Designing a nanobody against the penicillinase repressor

The target is the penicillinase repressor: MKKLPRISQKEQDVLLVFWRDGGNLTASAIADKGDGLGINTVQAAVRNLLKKEYIEISDIVYSGTVLTRSYKPVISAEQYAAYQLQILKINAKNFSVSNFVEHFKENNELDCLKELK

The starting nanobody, numbered sequentially along its chain, is: QVQLVESGGGMVQPGGSLRLSCAASGFDFSEYIMSWVRRAPGKGPEWVSYIIRKYGLTLYADSVKGRFTISRDNAKNTLYLQMNSLKPEDTALYYCARTSIYDESETYWGQGTQVTVSS

Co-folded model of the target and the binder:
Amino acid sequence: MKKLPRISQKEQDVLLVFWRDGGNLTASAIADKGDGLGINTVQAAVRNLLKKEYIEISDIVYSGTVLTRSYKPVISAEQYAAYQLQILKINAKNFSVSNFVEHFKENNELDCLKELK
Amino acid sequence: QVQLVESGGGMVQPGGSLRLSCAASGFDFSEYIMSWVRRAPGKGPEWVSYIIRKYGLTLYADSVKGRFTISRDNAKNTLYLQMNSLKPEDTALYYCARTSIYDESETYWGQGTQVTVSS
């Protein structure tokens, strides 16, 4: 299992923009699409996500007279979720697949599991 | 220390070719954006081409597409710019530059090599 670096809440908020709205976004587009994300917060998060290899530069384009980078996700939401689940399973001695599934039943979230095959 | 040394400039007639070289030391190309930037007489800097090995991206200014090719030789730690079908408007001082993938303000420049295209 390949380890994923830990990310901050703001970094996760930026990744959710990619996972929701699709790839090739500039920092300003991420800020516009994100709720409560300021441009300076986005730029800092993008720098860290690049270092952590969650995203990469997809293009360098002109925005007016200034060159601007666009980015795309490398780590999918599914890859991230699978890693987080695996970490919990390894570290929680009482982790049970049947109890996990029962949680979805109890929270009326069973439809999420129907797509697993 | 980071060092970038350009060479291969010179005088050439319109339609001719030149290959510029940039010998780099003190860093690994794979961690950086490598670029060629030119400065024509009486004009500001104009980017010509970028190469980002980490992401497999190679980019060109519209004015040079189809005529110029950026490449690198990692064993020699050397960046190249093959310039074909040269025009008088390509006359400029050509710089090699290294920019951090993570921090755009971290850019190192060479001293430049002169390219002159005239009949």

Every structure and outcome here comes from comparing computed predictions, and none is measured.

Evaluate S100E with Y102W: is the prediction a better binder, a worse binder, or an equivalent one?

Result: A worse binder. Neither the starting design nor this CDR3 variant can be placed reliably on the target, so contacts cannot explain the loss.

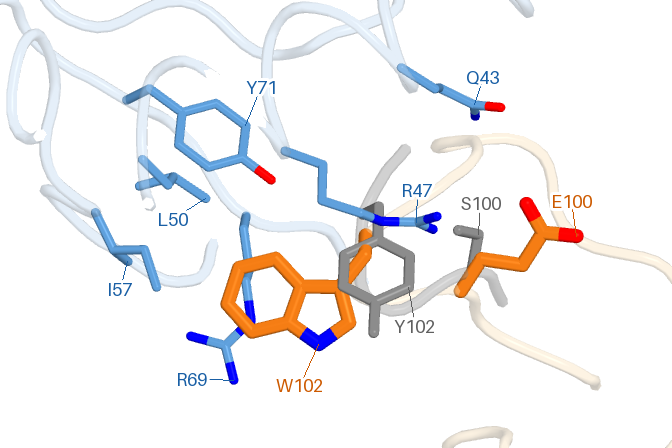
Y102W and S100E near target R47, L50 and R69, with the old binder laid onto the new pose, old side chains gray, new ones orange and target residues blue. Here and below, any dashes link polar atoms that lie close in one sampled model; the description keeps to bonds found in a majority of the models.

What is the predicted effect of Y55W, L57F and I101R on binding?

Result: Negative. Two CDR2 side chains grow and a hydrophobic CDR3 residue becomes charged, but the binder's placement stays uncertain, as does the cause.

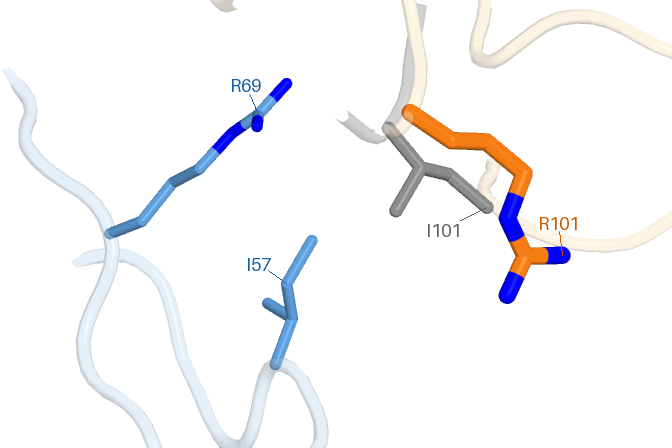
I101R near target I57 and R69.

Are L59I and Y102A likely to make the binder stickier?

Result: No, it is predicted to be less sticky. Reshaping a CDR2 side chain and removing a CDR3 ring still yields no dependable interface to interpret.

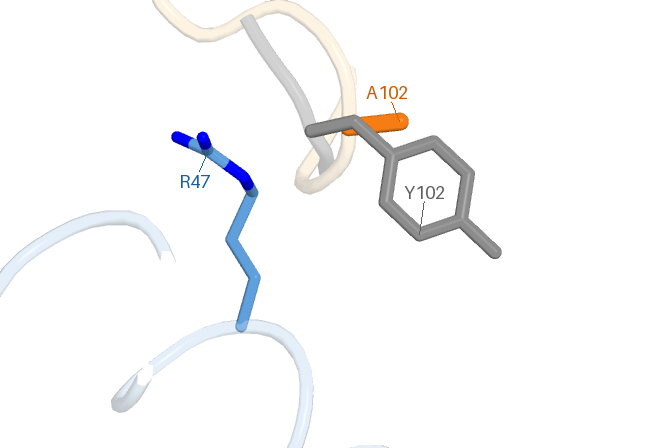
Y102A near target R47, with the old binder laid onto the new pose.

Do T58I, E104P and S105G give better predicted affinity than the starting design has?

Result: No, poorer affinity. CDR2 loses a hydroxyl, and proline and glycine may change how CDR3 bends, but without a trustworthy complex the reason is unknown.

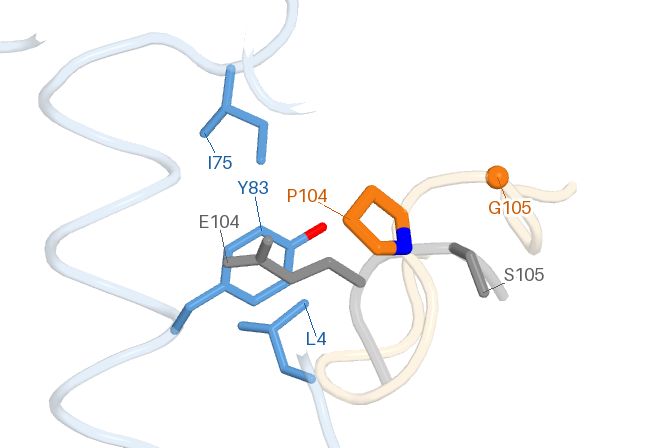
E104P and S105G near target L4, I75 and Y83, with the old binder laid onto the new pose.

Is the variant with L59R and D103Y predicted to be an improvement?

Result: Yes, a large one, and both substitutions carry forward. The binder now takes a well-defined position. Its R59, in CDR2, forms a salt bridge with target D59, while its Y103, in CDR3, lies against target R47 and K51 and hydrogen-bonds to K51. Either or both could account for the gain.

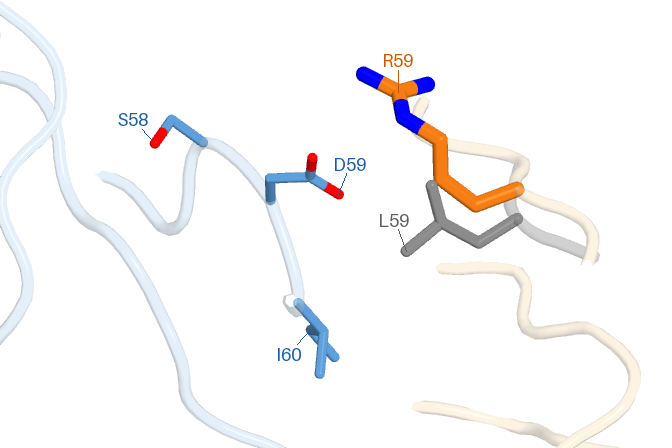
L59R near target S58, D59 and I60.

Would T99W be a step backward?

Result: Yes, predicted binding worsens greatly. Binder T99, in CDR3, only grazes target R69, and with tryptophan there the complex becomes uncertain. Perhaps the large ring lacks room among its present neighbours.

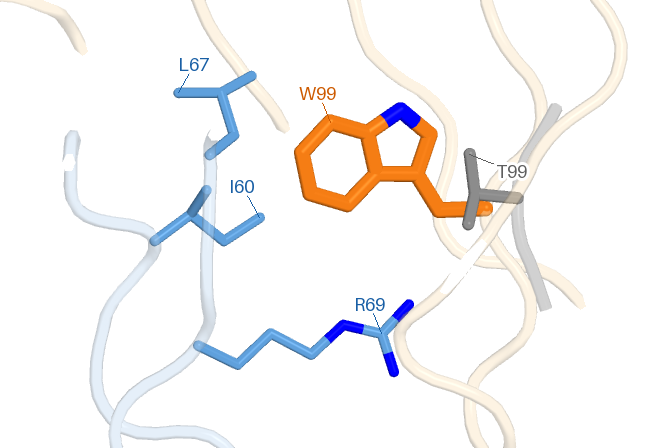
T99W near target I60, L67 and R69.

Evaluate M34E: better, worse, or equivalent in predicted binding?

Result: Better, and E34 is kept. Neither side chain at this CDR1 position contacts the target consistently, and binder L57 loses its contact with target I57. The contacts do not explain the gain.

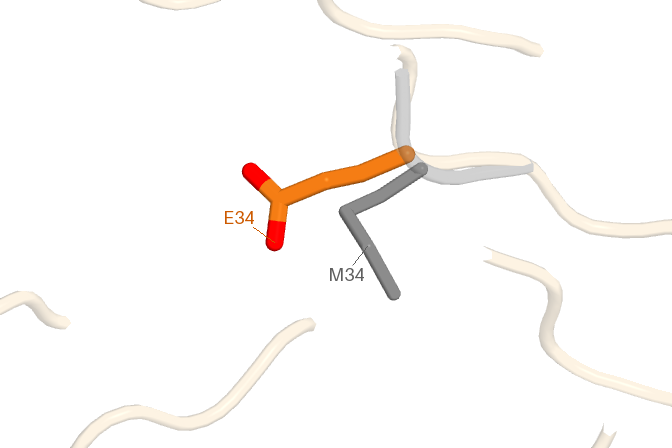
M34E, with no target residue close enough to draw.

What is the expected effect of R53Q on binding?

Result: Neutral, so R53 stays. This CDR2 position makes no lasting target contact as arginine or glutamine, which may be why losing the charge matters little.

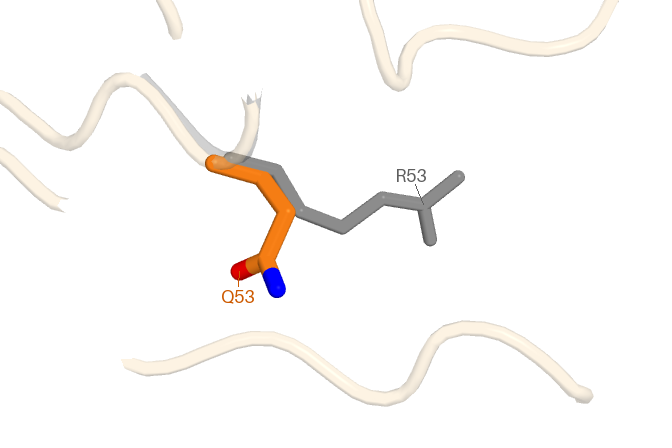
R53Q, with no target residue close enough to draw.

Is R59L likely to make the binder stickier?

Result: No, it is expected to be less sticky. The salt bridge to target D59 disappears, and leucine merely brushes target D59 and I60. This lone reversal suggests that the charge pair helps in the present interface.

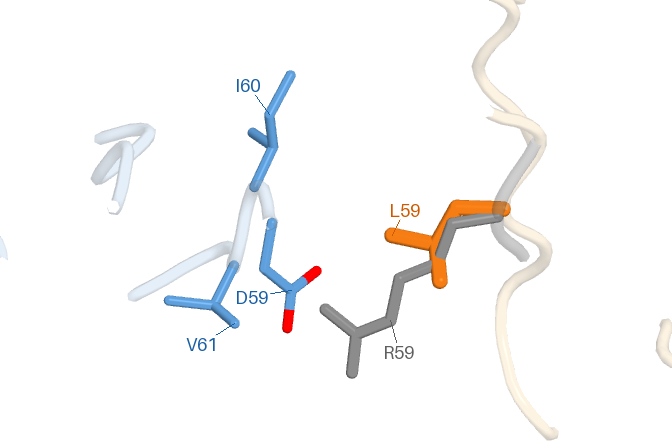
R59L near target D59, I60 and V61.

Does S100Q give better computed affinity than the best design so far has?

Result: No, poorer affinity. Serine and glutamine at this CDR3 position make the same backbone hydrogen bond to target R69, so the contacts leave the loss unexplained.

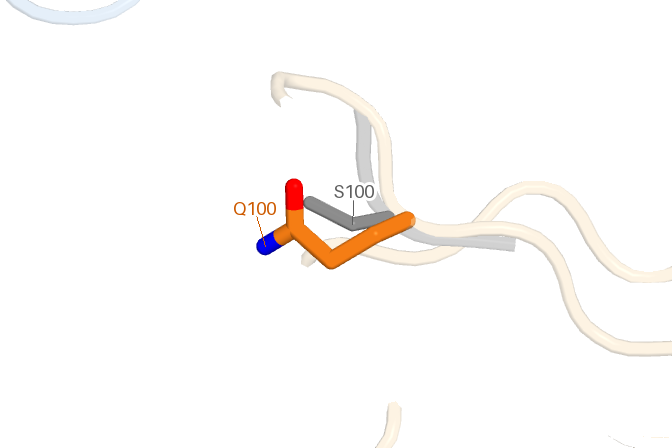
S100Q, with no target residue close enough to draw.

Is the variant with I52F and Y55K predicted to improve on the best design so far?

Result: No, it is a step backward. In CDR2, F52 keeps the contact with target I57 and also reaches I60. Binder K55 gains a salt bridge with target E56, but gives up tyrosine's contact with target I57 and sits near the like charge of target K72. Binder Y50 also loses its hydrogen bond to target D59, and binder K54 its salt bridge with target E53. These costs seem to outweigh the new contacts.

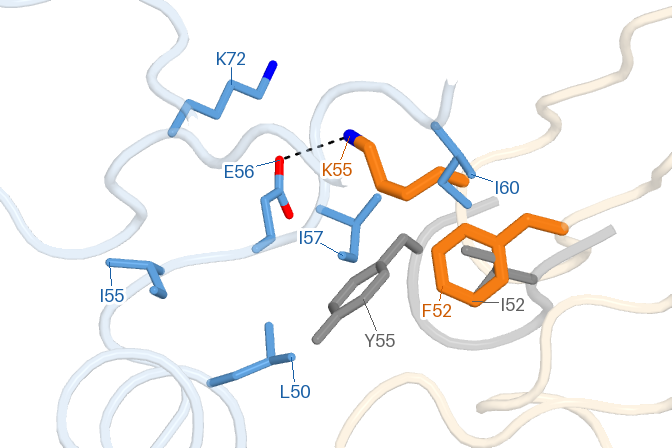
Y55K and I52F near target E56, I57, I60 and K72.

Would I33W set predicted binding back?

Result: No, it is more like standing still, and I33 stays. The CDR1 tryptophan keeps the contact with target I60 and adds L67, and binder I52 now reaches target I60. However, binder K54 loses its salt bridge with target E53, so gains and losses may cancel.

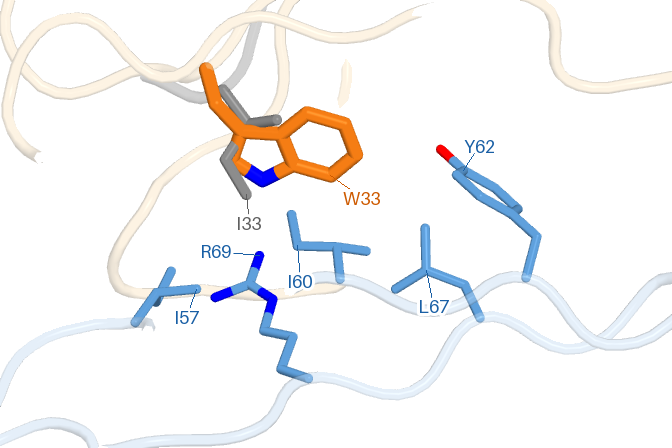
I33W near target I57, I60 and L67.

Evaluate I101E: is the modelled binder better, worse, or equivalent?

Result: Far worse. The backbone hydrogen bond to target R69 survives, but isoleucine's packing against target L50 and I57 is gone, as is the salt bridge from binder K54 to target E53. A carboxylate is costly to remove from water and probably suits this hydrophobic patch poorly.

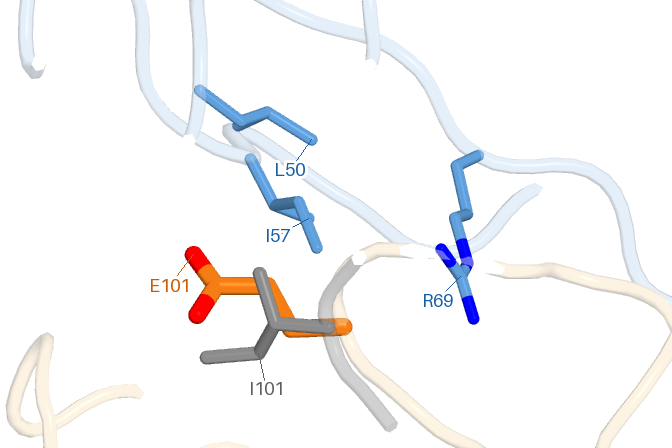
I101E near target L50, I57 and R69.

What is the predicted effect of I33V, Y55D and Y103F together?

Result: Strongly negative, and the binder has no reliable placement. Beforehand, its I33 meets target I60, its Y55 rests on target E56 and I57, and its Y103 hydrogen-bonds to target K51. Valine is shorter, aspartate could repel E56, and phenylalanine lacks the hydroxyl, but the blame cannot be divided.

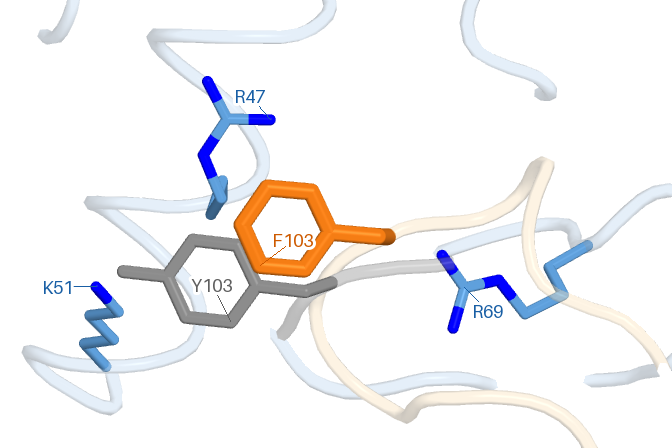
Y103F near target R47, K51 and R69.

Are Y55I, R59Y and E104Q likely to make the binder stickier?

Result: No, it is predicted to be far less sticky, and the complex becomes uncertain. Besides removing the ring of Y55, the substitutions take away the charges behind two salt bridges: binder R59 to target D59, and binder E104 to target R69. Any of these losses could contribute.

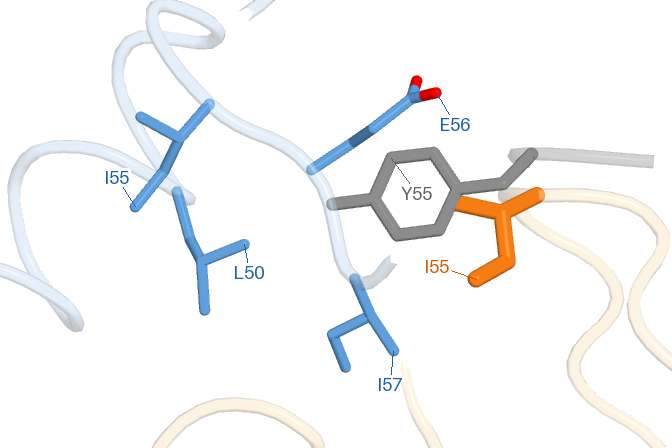
Y55I near target L50, I55, E56 and I57.

Does Y55I alone give better predicted affinity than the best design so far has?

Result: No, much poorer affinity. Isoleucine still meets target I57 but no longer E56, and binder I101 loses its backbone hydrogen bond to target R69. A new contact between binder framework P45 and target T65 suggests that the binder shifts. Hydrophobicity alone apparently cannot replace tyrosine's broad ring.

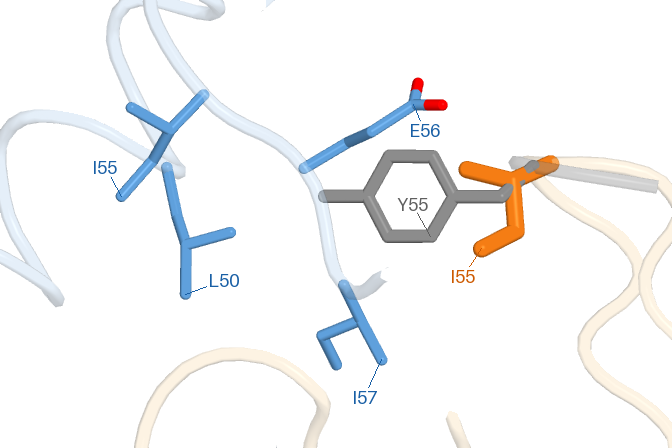
The single substitution Y55I near target L50, I55, E56 and I57.

Is the variant with I52F, Y55R and I101D predicted to be an improvement?

Result: No, it is a long step backward, with no dependable placement. All three original side chains lie against target I57. Putting charges at two of these positions plausibly disrupts that hydrophobic cluster, in keeping with the result for I101E.

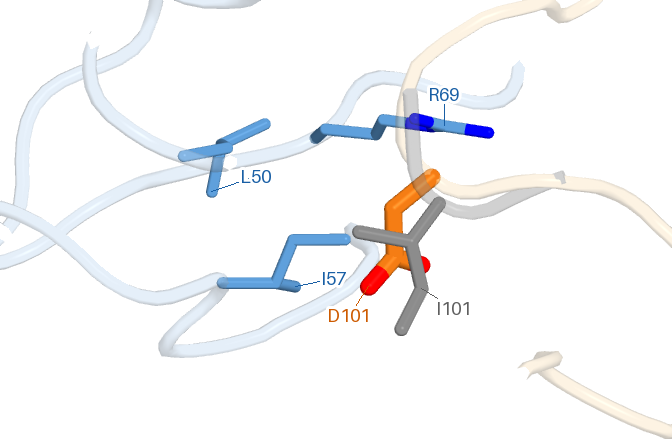
I101D near target L50, I57 and R69, with the variant laid onto the earlier design's pose.

Would Y50S, R59L and T99W together be a step backward?

Result: No, they are a predicted step forward, and all three are kept. In CDR2, S50 gives up tyrosine's hydrogen bonds to target D59 and the backbone of I60, and only skims I60. Binder L59 trades the salt bridge for packing against target D59 and I60. Where T99 hardly reached target R69, W99 spreads across target I60, L67, T68 and R69.

Elsewhere, binder I33 gains contact with target I57, binder W47 shifts its packing from target Y62 to I60, and binder E104 adds a hydrogen bond to target T68, while binder Y103 no longer lies against target K51. T99W and R59L each hurt alone, so context matters. A reasonable inference is that the small serine makes room for the tryptophan.

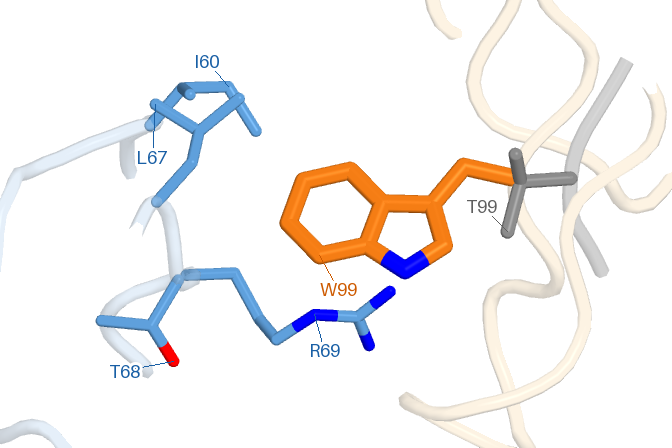
T99W near target I60, L67, T68 and R69.

Evaluate D28N, S50Y and W99T: better, worse, or equivalent in predicted binding?

Result: Far worse. Binder Y50 regains its packing and hydrogen bond with target I60, and binder Y103 again meets target K51. But T99 only grazes target R69, binder W47 loses target I60, and binder E104 loses its hydrogen bond to target T68. Position 28, in CDR1, has no consistent target contact either way, so undoing the S50 and W99 pairing is the likelier cause.

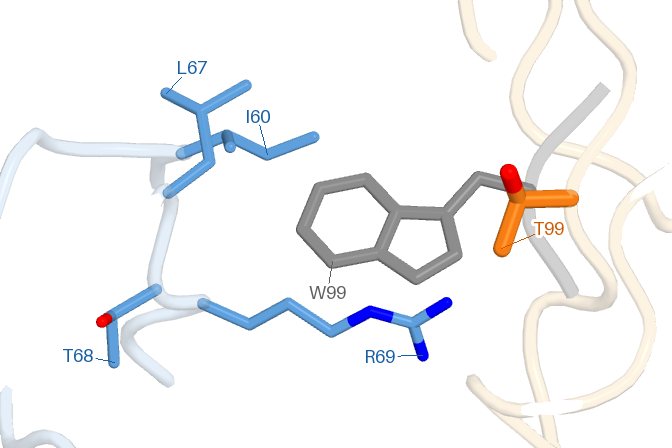
W99T near target I60, L67, T68 and R69.

The best design overall carries M34E, Y50S, T99W and D103Y, with position 59 back at leucine. It has a confidently modelled interface and is predicted to bind far better than the start. Its sequence is: QVQLVESGGGMVQPGGSLRLSCAASGFDFSEYIESWVRRAPGKGPEWVSSIIRKYGLTLYADSVKGRFTISRDNAKNTLYLQMNSLKPEDTALYYCARWSIYYESETYWGQGTQVTVSS

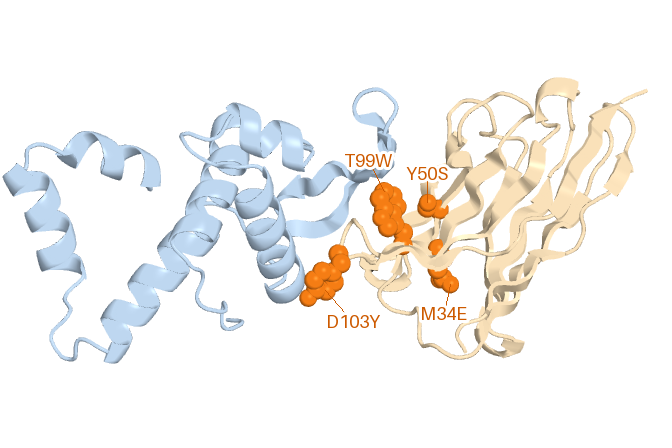
The whole final complex, with the target pale blue, the binder pale orange and side chains that differ from the start as orange spheres.

What does this target want from a binder? The predictions favor hydrophobic and aromatic cover for target I57, I60 and L67, supplied by binder I33, W47, I52, Y55, L59, W99 and I101. Tryptophan at 99 is favored in company with a small serine at 50 and leucine at 59. With Y50 and T99 in place, position 59 does better as arginine, paired with target D59.

Around that core, the favored design lays Y102 against target R47, L50 and K51, and Y103 against R47. It holds target R69 through backbone hydrogen bonds from binder S100 and I101 and a salt bridge from binder E104, and pairs binder K54 with target E53. Glutamate is preferred to methionine at binder position 34, and serine to glutamine at 100, for reasons the contacts do not reveal. The predictions argue against putting a charge at binder position 101, replacing the tyrosine at 55, or installing tryptophan at 99 without adjusting its surroundings.